The starting design is a nanobody that lies against the ferric uptake regulation protein, mainly through its CDR2 and the neighbouring framework. All poses and verdicts on binding here come from calculation, and none has been checked by experiment.

Target sequence: MASKLELICQAANIKMTPQRKVIAEVISNSSDHPDVEEIYKRANLIDPNISLATVYRTVSLLELHNLLKKLEIGDGKARYEANYSNARHHHHLIDVDSGEILEFADEELEQLKEKIAKKLGYELTDHRLELYGKKIKPE

Starting nanobody sequence: QVQLQESGGGLVQAGGSLRLSCAASGSSVSDNVMTWYRQAPGKQREWVATMLWDGSTIYASSVEGRFTLSRDNAKNTVYLQMNSLKPEDTAVYYCNLLRDDRKYWGQGTQVTVSS

Computed backbone of the complex, before any changes:
């Protein structure tokens, strides 16, 4: 069964070699926003002939076609997810200690962003929001 | 048998808006991958935007922020709202349905954006 990202790549007329299919499947099935090295490790376990260079080229190709969203979290490594748009925007909270990325959505936040833009005399057309934090200890 | 019928094309000035419709029969738009393509004279067909069965959408960079996909499942129809149109958006727009590795095409609808 083809991954969601593979199906989108087919729609975008990207030639899907066997190695590109594996890389797309890894990205599509990853919820932890892997960087290129993590994508490579996972893809290489499935197909040992996949090189790091192939992963870099594939990620770059998908980003060029606007199929991947690049997340920059301040540790010098870009992370990736499929570039979906939907009615409910999601945002990311980055754990500054572990690098774990948590997804969240909040309707009041979305309304507040639009309200602020309108107050300044603008229609909001886009935004980028990342939160950074540390886990709160139970005690 | 899957059939697609596009409508809503026309002539519009730059900066204007159009909404294209793709009415499907023989298969549900909510069960399939729905894609819009466009083709200008003398050019290869260009991917515009895709909606997956779960409603997720993805756009080509040339249209992101200006074009919006939506659907009405009761009417079995997908819409492409095109805002802030530019002369380079001039093309025949085709709706496509992907089911079981087969692509089904509509007849196309002409969009012309004058400068």
């Amino acid at each position: 069964m083809a991954s969601k990202l593979e199906l989108i790549c087919q729609a975008a007329n990207i030639k899907m070699t066997p190695q590109r299919k594996v890389i797309a499947e890894v990205i599509s099935n990853s919820s932890d926003h892997p960087d290129v090295e993590e994508i490579y490790k996972r893809a290489n376990l499935i197909d040992p002939n996949i090189s790091l260079a192939t992963v870099y080229r594939t990620v770059s190709l998908l980003e060029l076609h606007n199929l991947l969203k690049k997340l920059e979290i301040g540790d010098g490594k870009a992370r990736y997810e499929a570039n979906y748009s939907n009615a409910r925007h999601h945002h990311h909270l980055i754990d500054v200690d572990s690098g774990e990325i948590l997804e969240f959505a909040d309707e009041e936040l979305e309304q507040l962003k639009e309200k602020i833009a309108k107050k300044l005399g603008y229609e909001l057309t886009d935004h980028r929001l990342e939160l950074y934090g540390k886990k709160i200890k139970p005690e | 048998q899957v059939q697609l019928q596009e409508s809503g094309g026309g002539l519009v000035q730059a900066g204007g808006s159009l909404r294209l419709s793709c009415a499907a029969s023989g298969s549900s738009v909510s069960d399939n991958v729905m894609t819009w393509y466009r083709q200008a004279p003398g050019k290869q067909r260009e991917w515009v935007a895709t909606m997956l069965w779960d409603g997720s959408t993805i756009y080509a960079s040339s249209v992101e922020g200006r074009f919006t996909l939506s659907r009405d499942n009761a009417k079995n129809t997908v819409y492409l709202q095109m805002n802030s149109l530019k002369p380079e958006d001039t093309a025949v727009y085709y709706c496509n349905l992907l089911r079981d590795d087969r692509k089904y095409w509509g007849q196309g609808t002409q969009v012309t954006v004058s400068s």

Residues are numbered sequentially along each chain, not by an antibody scheme. The binder's Val33, Thr35, Tyr37, Trp47, Leu52 and Trp53 cover a target helix bearing Lys4, Leu7, Ile8 and Ala11, and its Asp54 forms a salt bridge with Lys4. Further along CDR2, Ile58 rests against the target's Ile8, Leu67 and Asn83, while Thr57 and Tyr59 hydrogen-bond to the target's loop residues Ser85 and Asn66, respectively. Each mutant carries replacements in the binder and is compared with the reference, the best design up to that point.

The mutant with L52Y and Y59H is predicted to bind far more weakly than the starting design. In CDR2, Leu52 sits against the target's Lys4, Ile8 and Tyr84, and Tyr59 against Ser85. The mutant has no reliable pose, so crowding by the larger ring at 52 is only a possibility, and neither replacement can be singled out.

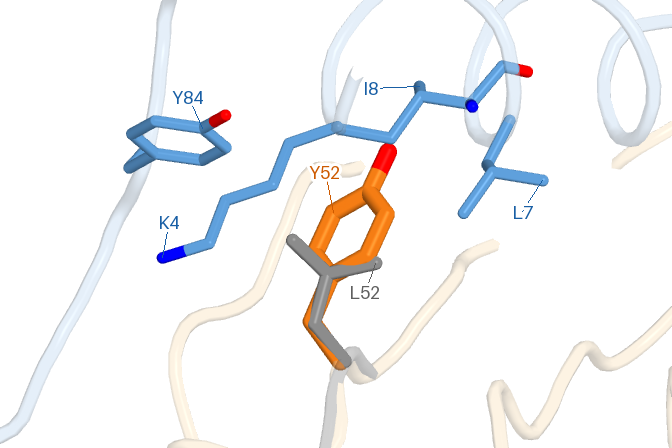
L52Y, laid onto the earlier pose near target Lys4, Leu7, Ile8 and Tyr84, with the old side chain gray, the new one orange and target residues blue. Here and below, any dashes link polar atoms that lie close in one sampled model; the text follows the consensus of the predictions, so the two can differ.

G55Y with I58V is favored by the calculation and becomes the reference. Gly55 has no steady contact, and the tyrosine only grazes the target's Asn86. Val58 keeps the target's Ile8 and Leu67 and exchanges Asn83 for Tyr84. A shorter side chain may let CDR2 settle more comfortably, although the tyrosine could also contribute.

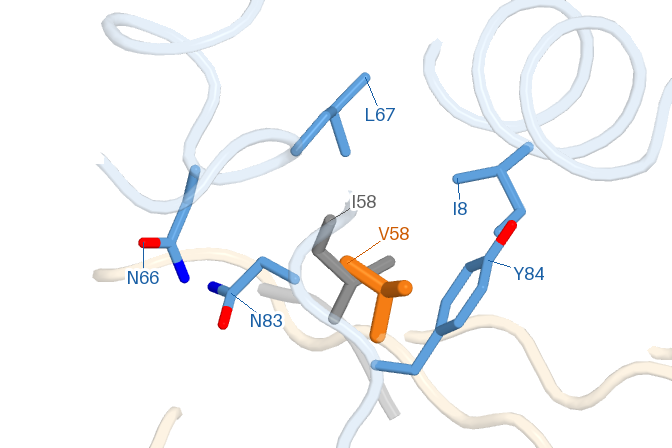
I58V with target Ile8, Asn66, Leu67, Asn83 and Tyr84.

Adding S56D and Y59R brings a predicted gain, and both are carried forward. Ser56 simply lies against the target's Tyr84, whereas aspartate also forms a salt bridge with Lys4 and a hydrogen bond with Asn86. Arg59 preserves the backbone hydrogen bond to the target's Asn66 and reaches its Glu103. Each new charge thus finds an opposite one, a plausible source of their joint benefit.

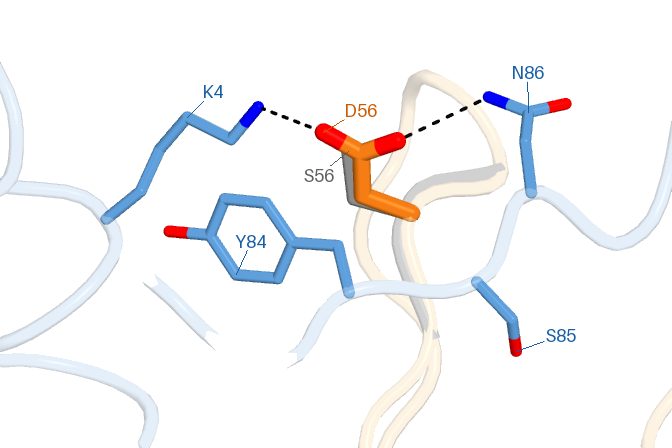
S56D, with the old binder laid onto the new pose, beside target Lys4, Tyr84, Ser85 and Asn86.

Together, D54N and V58I are predicted to destabilize the complex greatly. Asparagine resembles aspartate in shape but has no charge, and position 54 loses both its salt bridge to the target's Lys4 and its backbone hydrogen bond to Asn86. Ile58 regains the target's Asn83. The lost charge pair is a likely cost, though the added bulk at 58 may matter too.

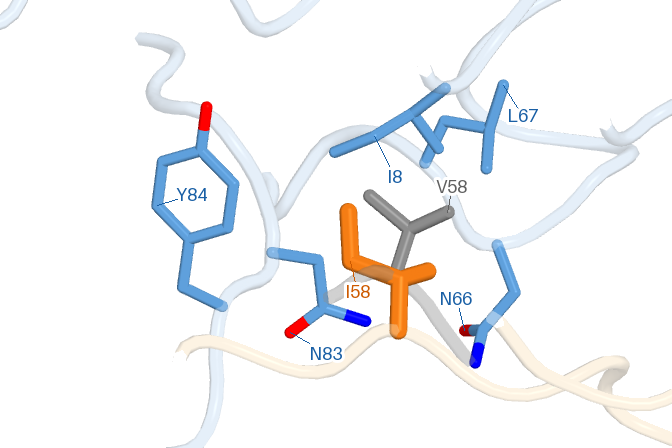
V58I among target Ile8, Asn66, Leu67, Asn83 and Tyr84.

L52E alone gives a predicted loss. Glutamate touches the target's Lys4 and Ile8, as leucine does, but makes no salt bridge with the lysine, and the binder's Asp54 loses its bond to Asn86. A carboxylate beside an isoleucine probably gives up water without compensation.

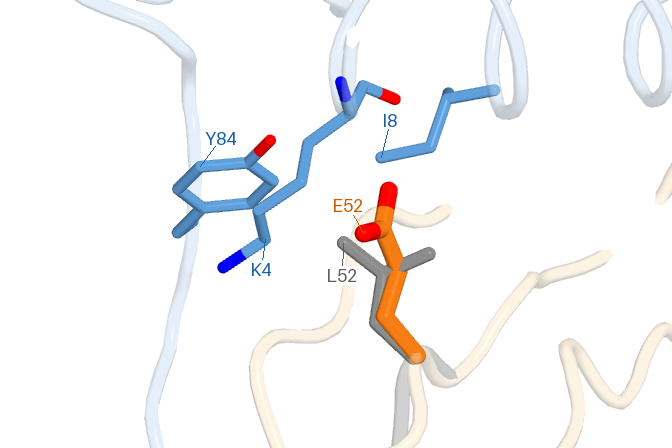
L52E near target Lys4, Ile8 and Tyr84, with the old binder laid onto the new pose.

The V58A mutant is predicted to bind more tightly and takes over as the reference. Alanine retains the target's Ile8 but gives up Leu67 and Tyr84, and the binder's Tyr55 loses contacts with the target's Ala87 and Arg88. Lost contacts do not explain a gain. One inference is that space is tight here, so that a methyl group fits with less strain than a branched side chain.

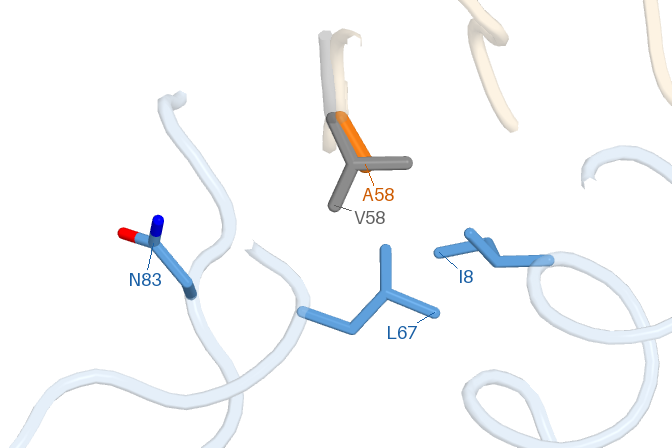
V58A near target Ile8, Leu67 and Asn83, with the old binder laid onto the new pose.

The calculation disfavors L52V combined with A58I. Val52 still meets the target's Lys4 and Ile8, and Ile58 spreads across Ile8, Leu67, Asn83 and Tyr84. The broader contact brings no net benefit, in keeping with a cramped site at 58, but valine may also fill position 52 less well.

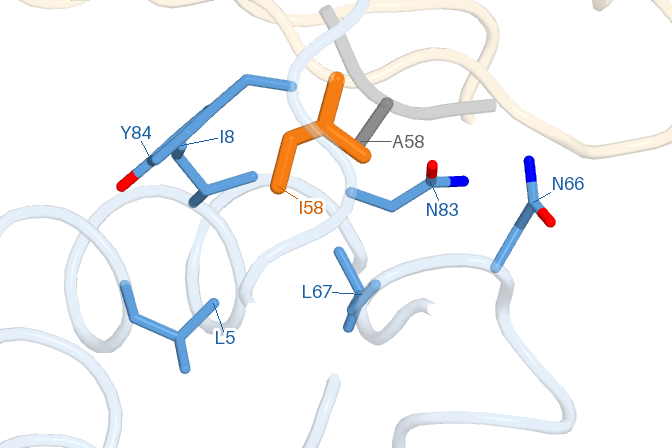
A58I with target Leu5, Ile8, Asn66, Leu67, Asn83 and Tyr84.

V33Y in CDR1 and K103Y in CDR3 produce a large predicted loss. Tyr33 touches the target's Leu7, as valine does, and the binder's residue 103 stays at the fringe near the target's Gln10. Neither ring finds a new partner, and the binder's Asp56 loses its bond to Asn86. These modest changes do not account for the size of the loss.

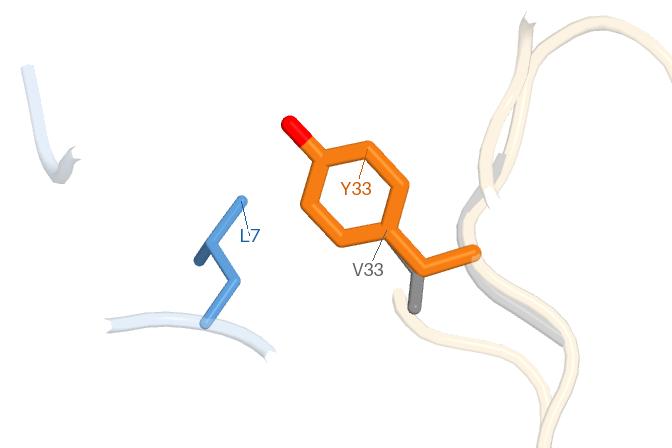
V33Y beside target Leu7, with the old binder laid onto the new pose.

T50E is strongly disfavored by the calculation. Thr50, in CDR2, only brushes the target's Ile8 and Ala11, and with glutamate no dependable pose emerges. A longer, charged side chain is probably hard to accommodate over this nonpolar part of the helix. Even a residue with little contact can be sensitive to replacement.

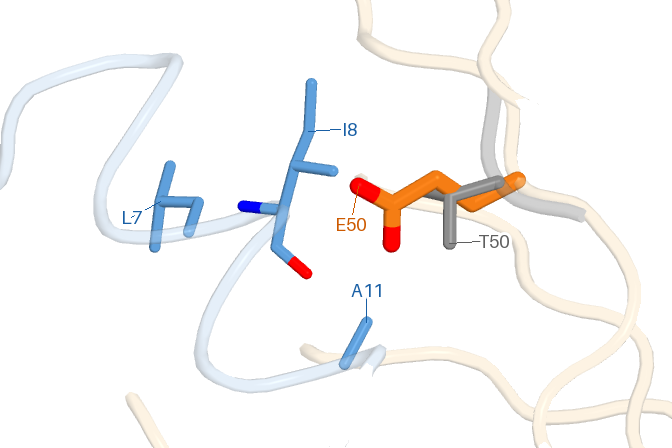
T50E, laid onto the earlier pose, near target Leu7, Ile8 and Ala11.

With T57Q, the nanobody is expected to bind more weakly. The main-chain hydrogen bond to the target's Ser85 survives, but the one from the threonine side chain to that residue's backbone disappears, as does the bond from binder Asp56 to Asn86. Threonine's hydroxyl, held close to the main chain, seems better placed than glutamine's distant amide.

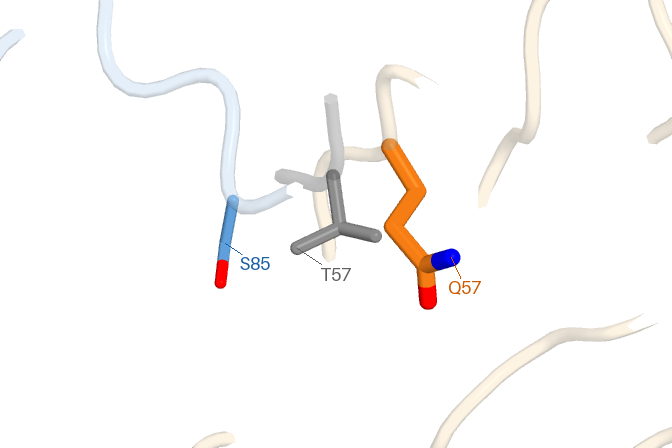
T57Q beside target Ser85.

Pairing L52F with Y55G is predicted to destabilize the complex. Phe52 adds the target's Leu7 to Lys4 and Ile8, but the binder's Trp53 loses Leu7 and its Tyr37 loses a hydrogen bond to the backbone of Ala11. The ring may be displacing its neighbours. Position 55 makes only glancing contact as either residue, and its share is unknown.

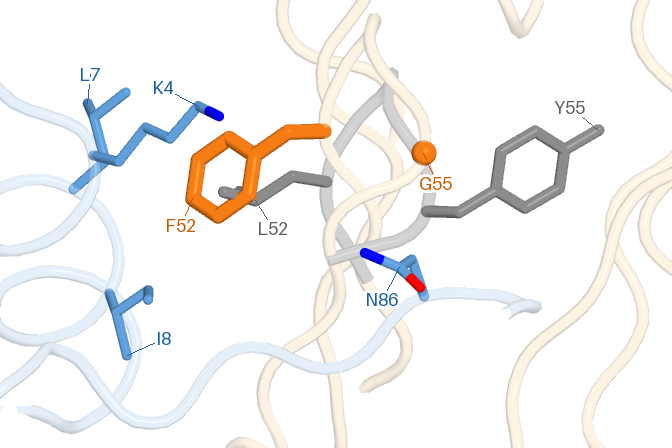
L52F and Y55G with target Lys4, Leu7, Ile8 and Asn86.

For L52K with L98W, the predicted loss is severe and the pose is uncertain. Lysine would put a positive charge where leucine meets the target's Lys4 and Ile8. Tryptophan would add bulk in CDR3, where Leu98 just skims the target's Leu7 and Gln10. Either could be responsible.

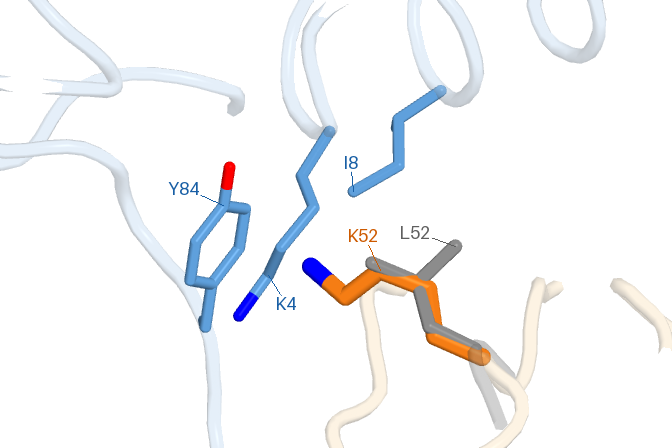
L52K, laid onto the earlier pose, near target Lys4, Ile8 and Tyr84.

The mutant carrying D56T and R59N is predicted to bind more weakly. Thr56 keeps the target's Tyr84 but loses the salt bridge to Lys4 and the hydrogen bond to Asn86. In the current reference, Arg59 bonds to the target's Asn66, Ser85 and the backbone of Asn83, whereas asparagine makes only faint contact. Polarity alone appears insufficient without the charge or reach of the residues replaced.

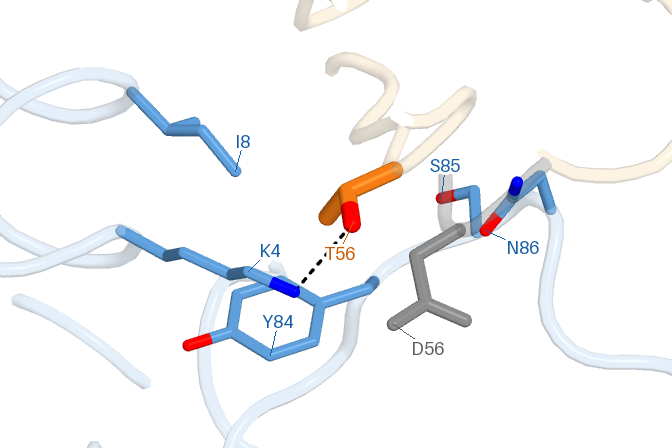
D56T with target Lys4, Ile8, Tyr84, Ser85 and Asn86.

D56V and A58I together are heavily disfavored in the calculation. Valine lies against the target's Tyr84 but can neither pair with Lys4 nor bond to Asn86. Ile58 again extends to the target's Leu67, Asn83 and Tyr84. Added nonpolar contact seems a poor exchange for aspartate's polar links, and crowding at 58 may compound the cost.

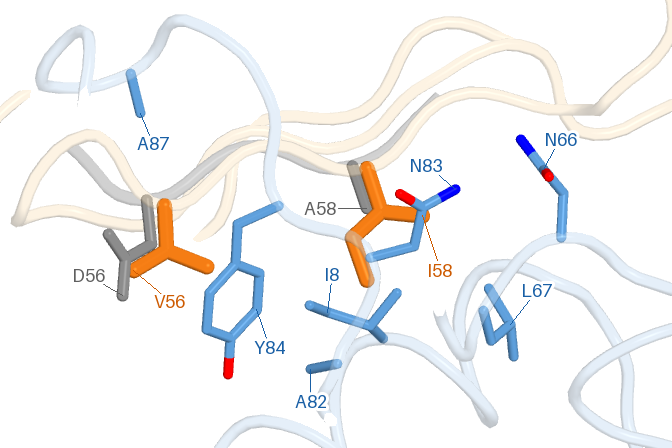
A58I and D56V with target Ile8, Asn66, Leu67, Ala82, Asn83, Tyr84 and Ala87.

A large predicted loss follows T57W with R59T. Tryptophan keeps the main-chain bond to the target's Ser85 and leans against that residue, but lacks threonine's side-chain bond. Thr59 only grazes the target's His65 and Asn66, leaving none of arginine's hydrogen bonds. Both replacements loosen ties to the target's loops, which probably explains the result.

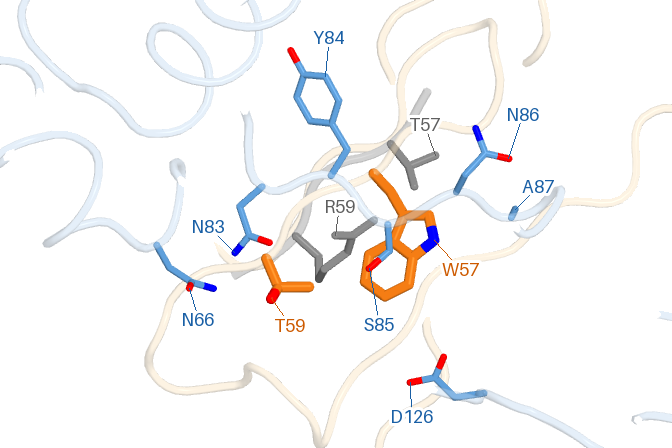
T57W and R59T with target Asn66, Asn83, Tyr84, Ser85, Asn86, Ala87 and Asp126.

Combining T50S and Y55R is predicted to weaken binding. Serine lacks threonine's methyl group and loses the light touch on the target's Ile8. Arg55 skims the target's Ser85 and Asn86 without finding a charged partner, and binder Asp56 loses its bond to Asn86. The contacts give no clear way to divide the effect.

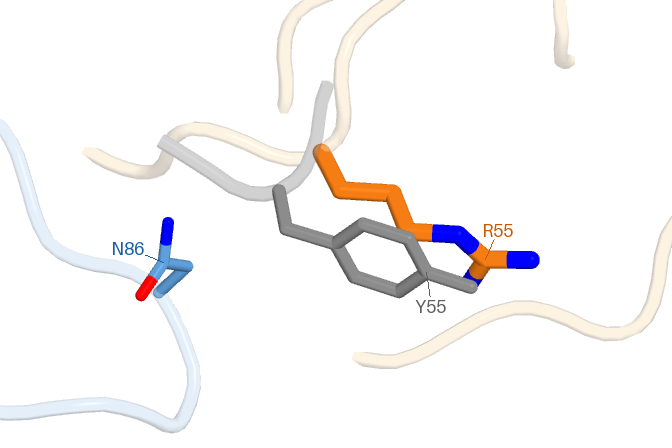
Y55R beside target Asn86.

T50I with L52Y is predicted to destabilize the complex substantially. Ile50 settles against the target's Ile8, while Tyr52 adds Leu7 and a hydrogen bond to the backbone of Lys4. However, the binder's Tyr37 and Arg59 lose their bonds to Ala11 and Asn66, and its Trp53 loses Leu7. As with phenylalanine at 52, extra bulk may gain local contact by disturbing the surrounding fit.

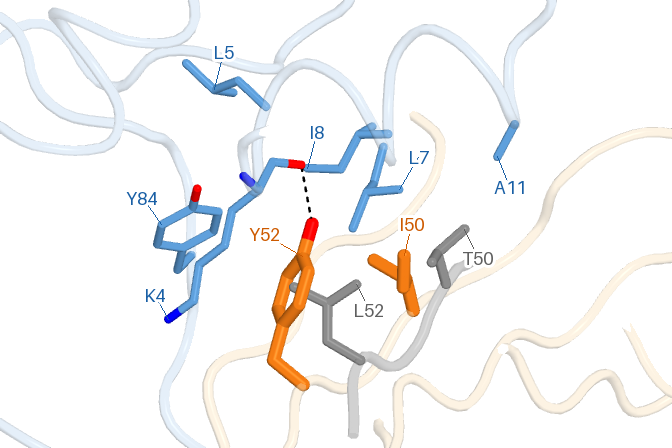
L52Y and T50I with target Lys4, Leu5, Leu7, Ile8, Ala11 and Tyr84.

The D54E and D56L mutant is predicted to bind much more weakly. Glu54 keeps a salt bridge with the target's Lys4 but loses the backbone bond to Asn86. Leu56 touches Lys4, Tyr84 and Asn86 without aspartate's salt bridge or hydrogen bond. Keeping the charge at 54 is not enough in this combination, which suggests that the short aspartates suit the space between Lys4 and Asn86.

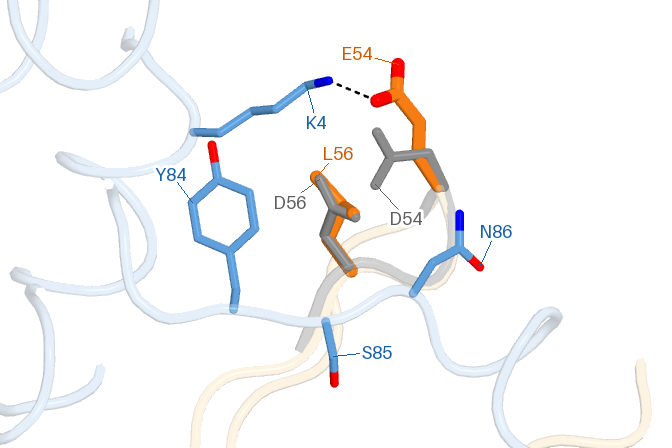
D56L and D54E near target Lys4, Tyr84, Ser85 and Asn86, with the old binder laid onto the new pose.

The best design overall is the reference established by V58A. It differs from the start by G55Y, S56D, I58A and Y59R, all in CDR2, and is predicted to bind far more tightly, with a confidently modelled interface.

Final nanobody sequence: QVQLQESGGGLVQAGGSLRLSCAASGSSVSDNVMTWYRQAPGKQREWVATMLWDYDTARASSVEGRFTLSRDNAKNTVYLQMNSLKPEDTAVYYCNLLRDDRKYWGQGTQVTVSS

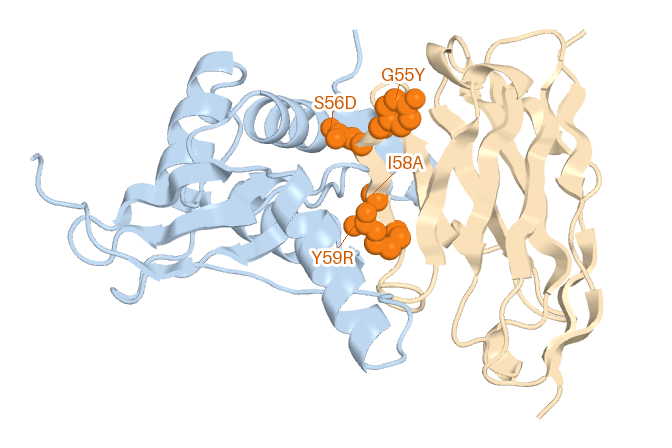
The whole final complex, with the target pale blue, the binder pale orange and the side chains that differ from the start as orange spheres.

The predictions favor a binder that covers the target's helix with a close-fitting nonpolar surface and holds the adjoining loops with polar groups. On the helix, the binder's Val33, Tyr37, Trp47, Leu52 and Trp53 carry the contact. Position 52 does best as leucine, and position 50 as threonine. Position 58 favors a small side chain, with alanine over valine the only gain traced to a single replacement.

Toward the loops, the calculation favors aspartates at binder positions 54 and 56, which engage the target's Lys4 and Asn86, a threonine at 57 for the backbone of Ser85, and the long reach of arginine at 59 toward Asn83 and Ser85. Tyr55 is retained, though its own contribution is unresolved. The predictions argue against negative charge over the nonpolar helix surface and against removing these polar links. Mutants with rings at 52 or isoleucine restored at 58 also fare poorly in the calculation, despite touching more of the target at those positions.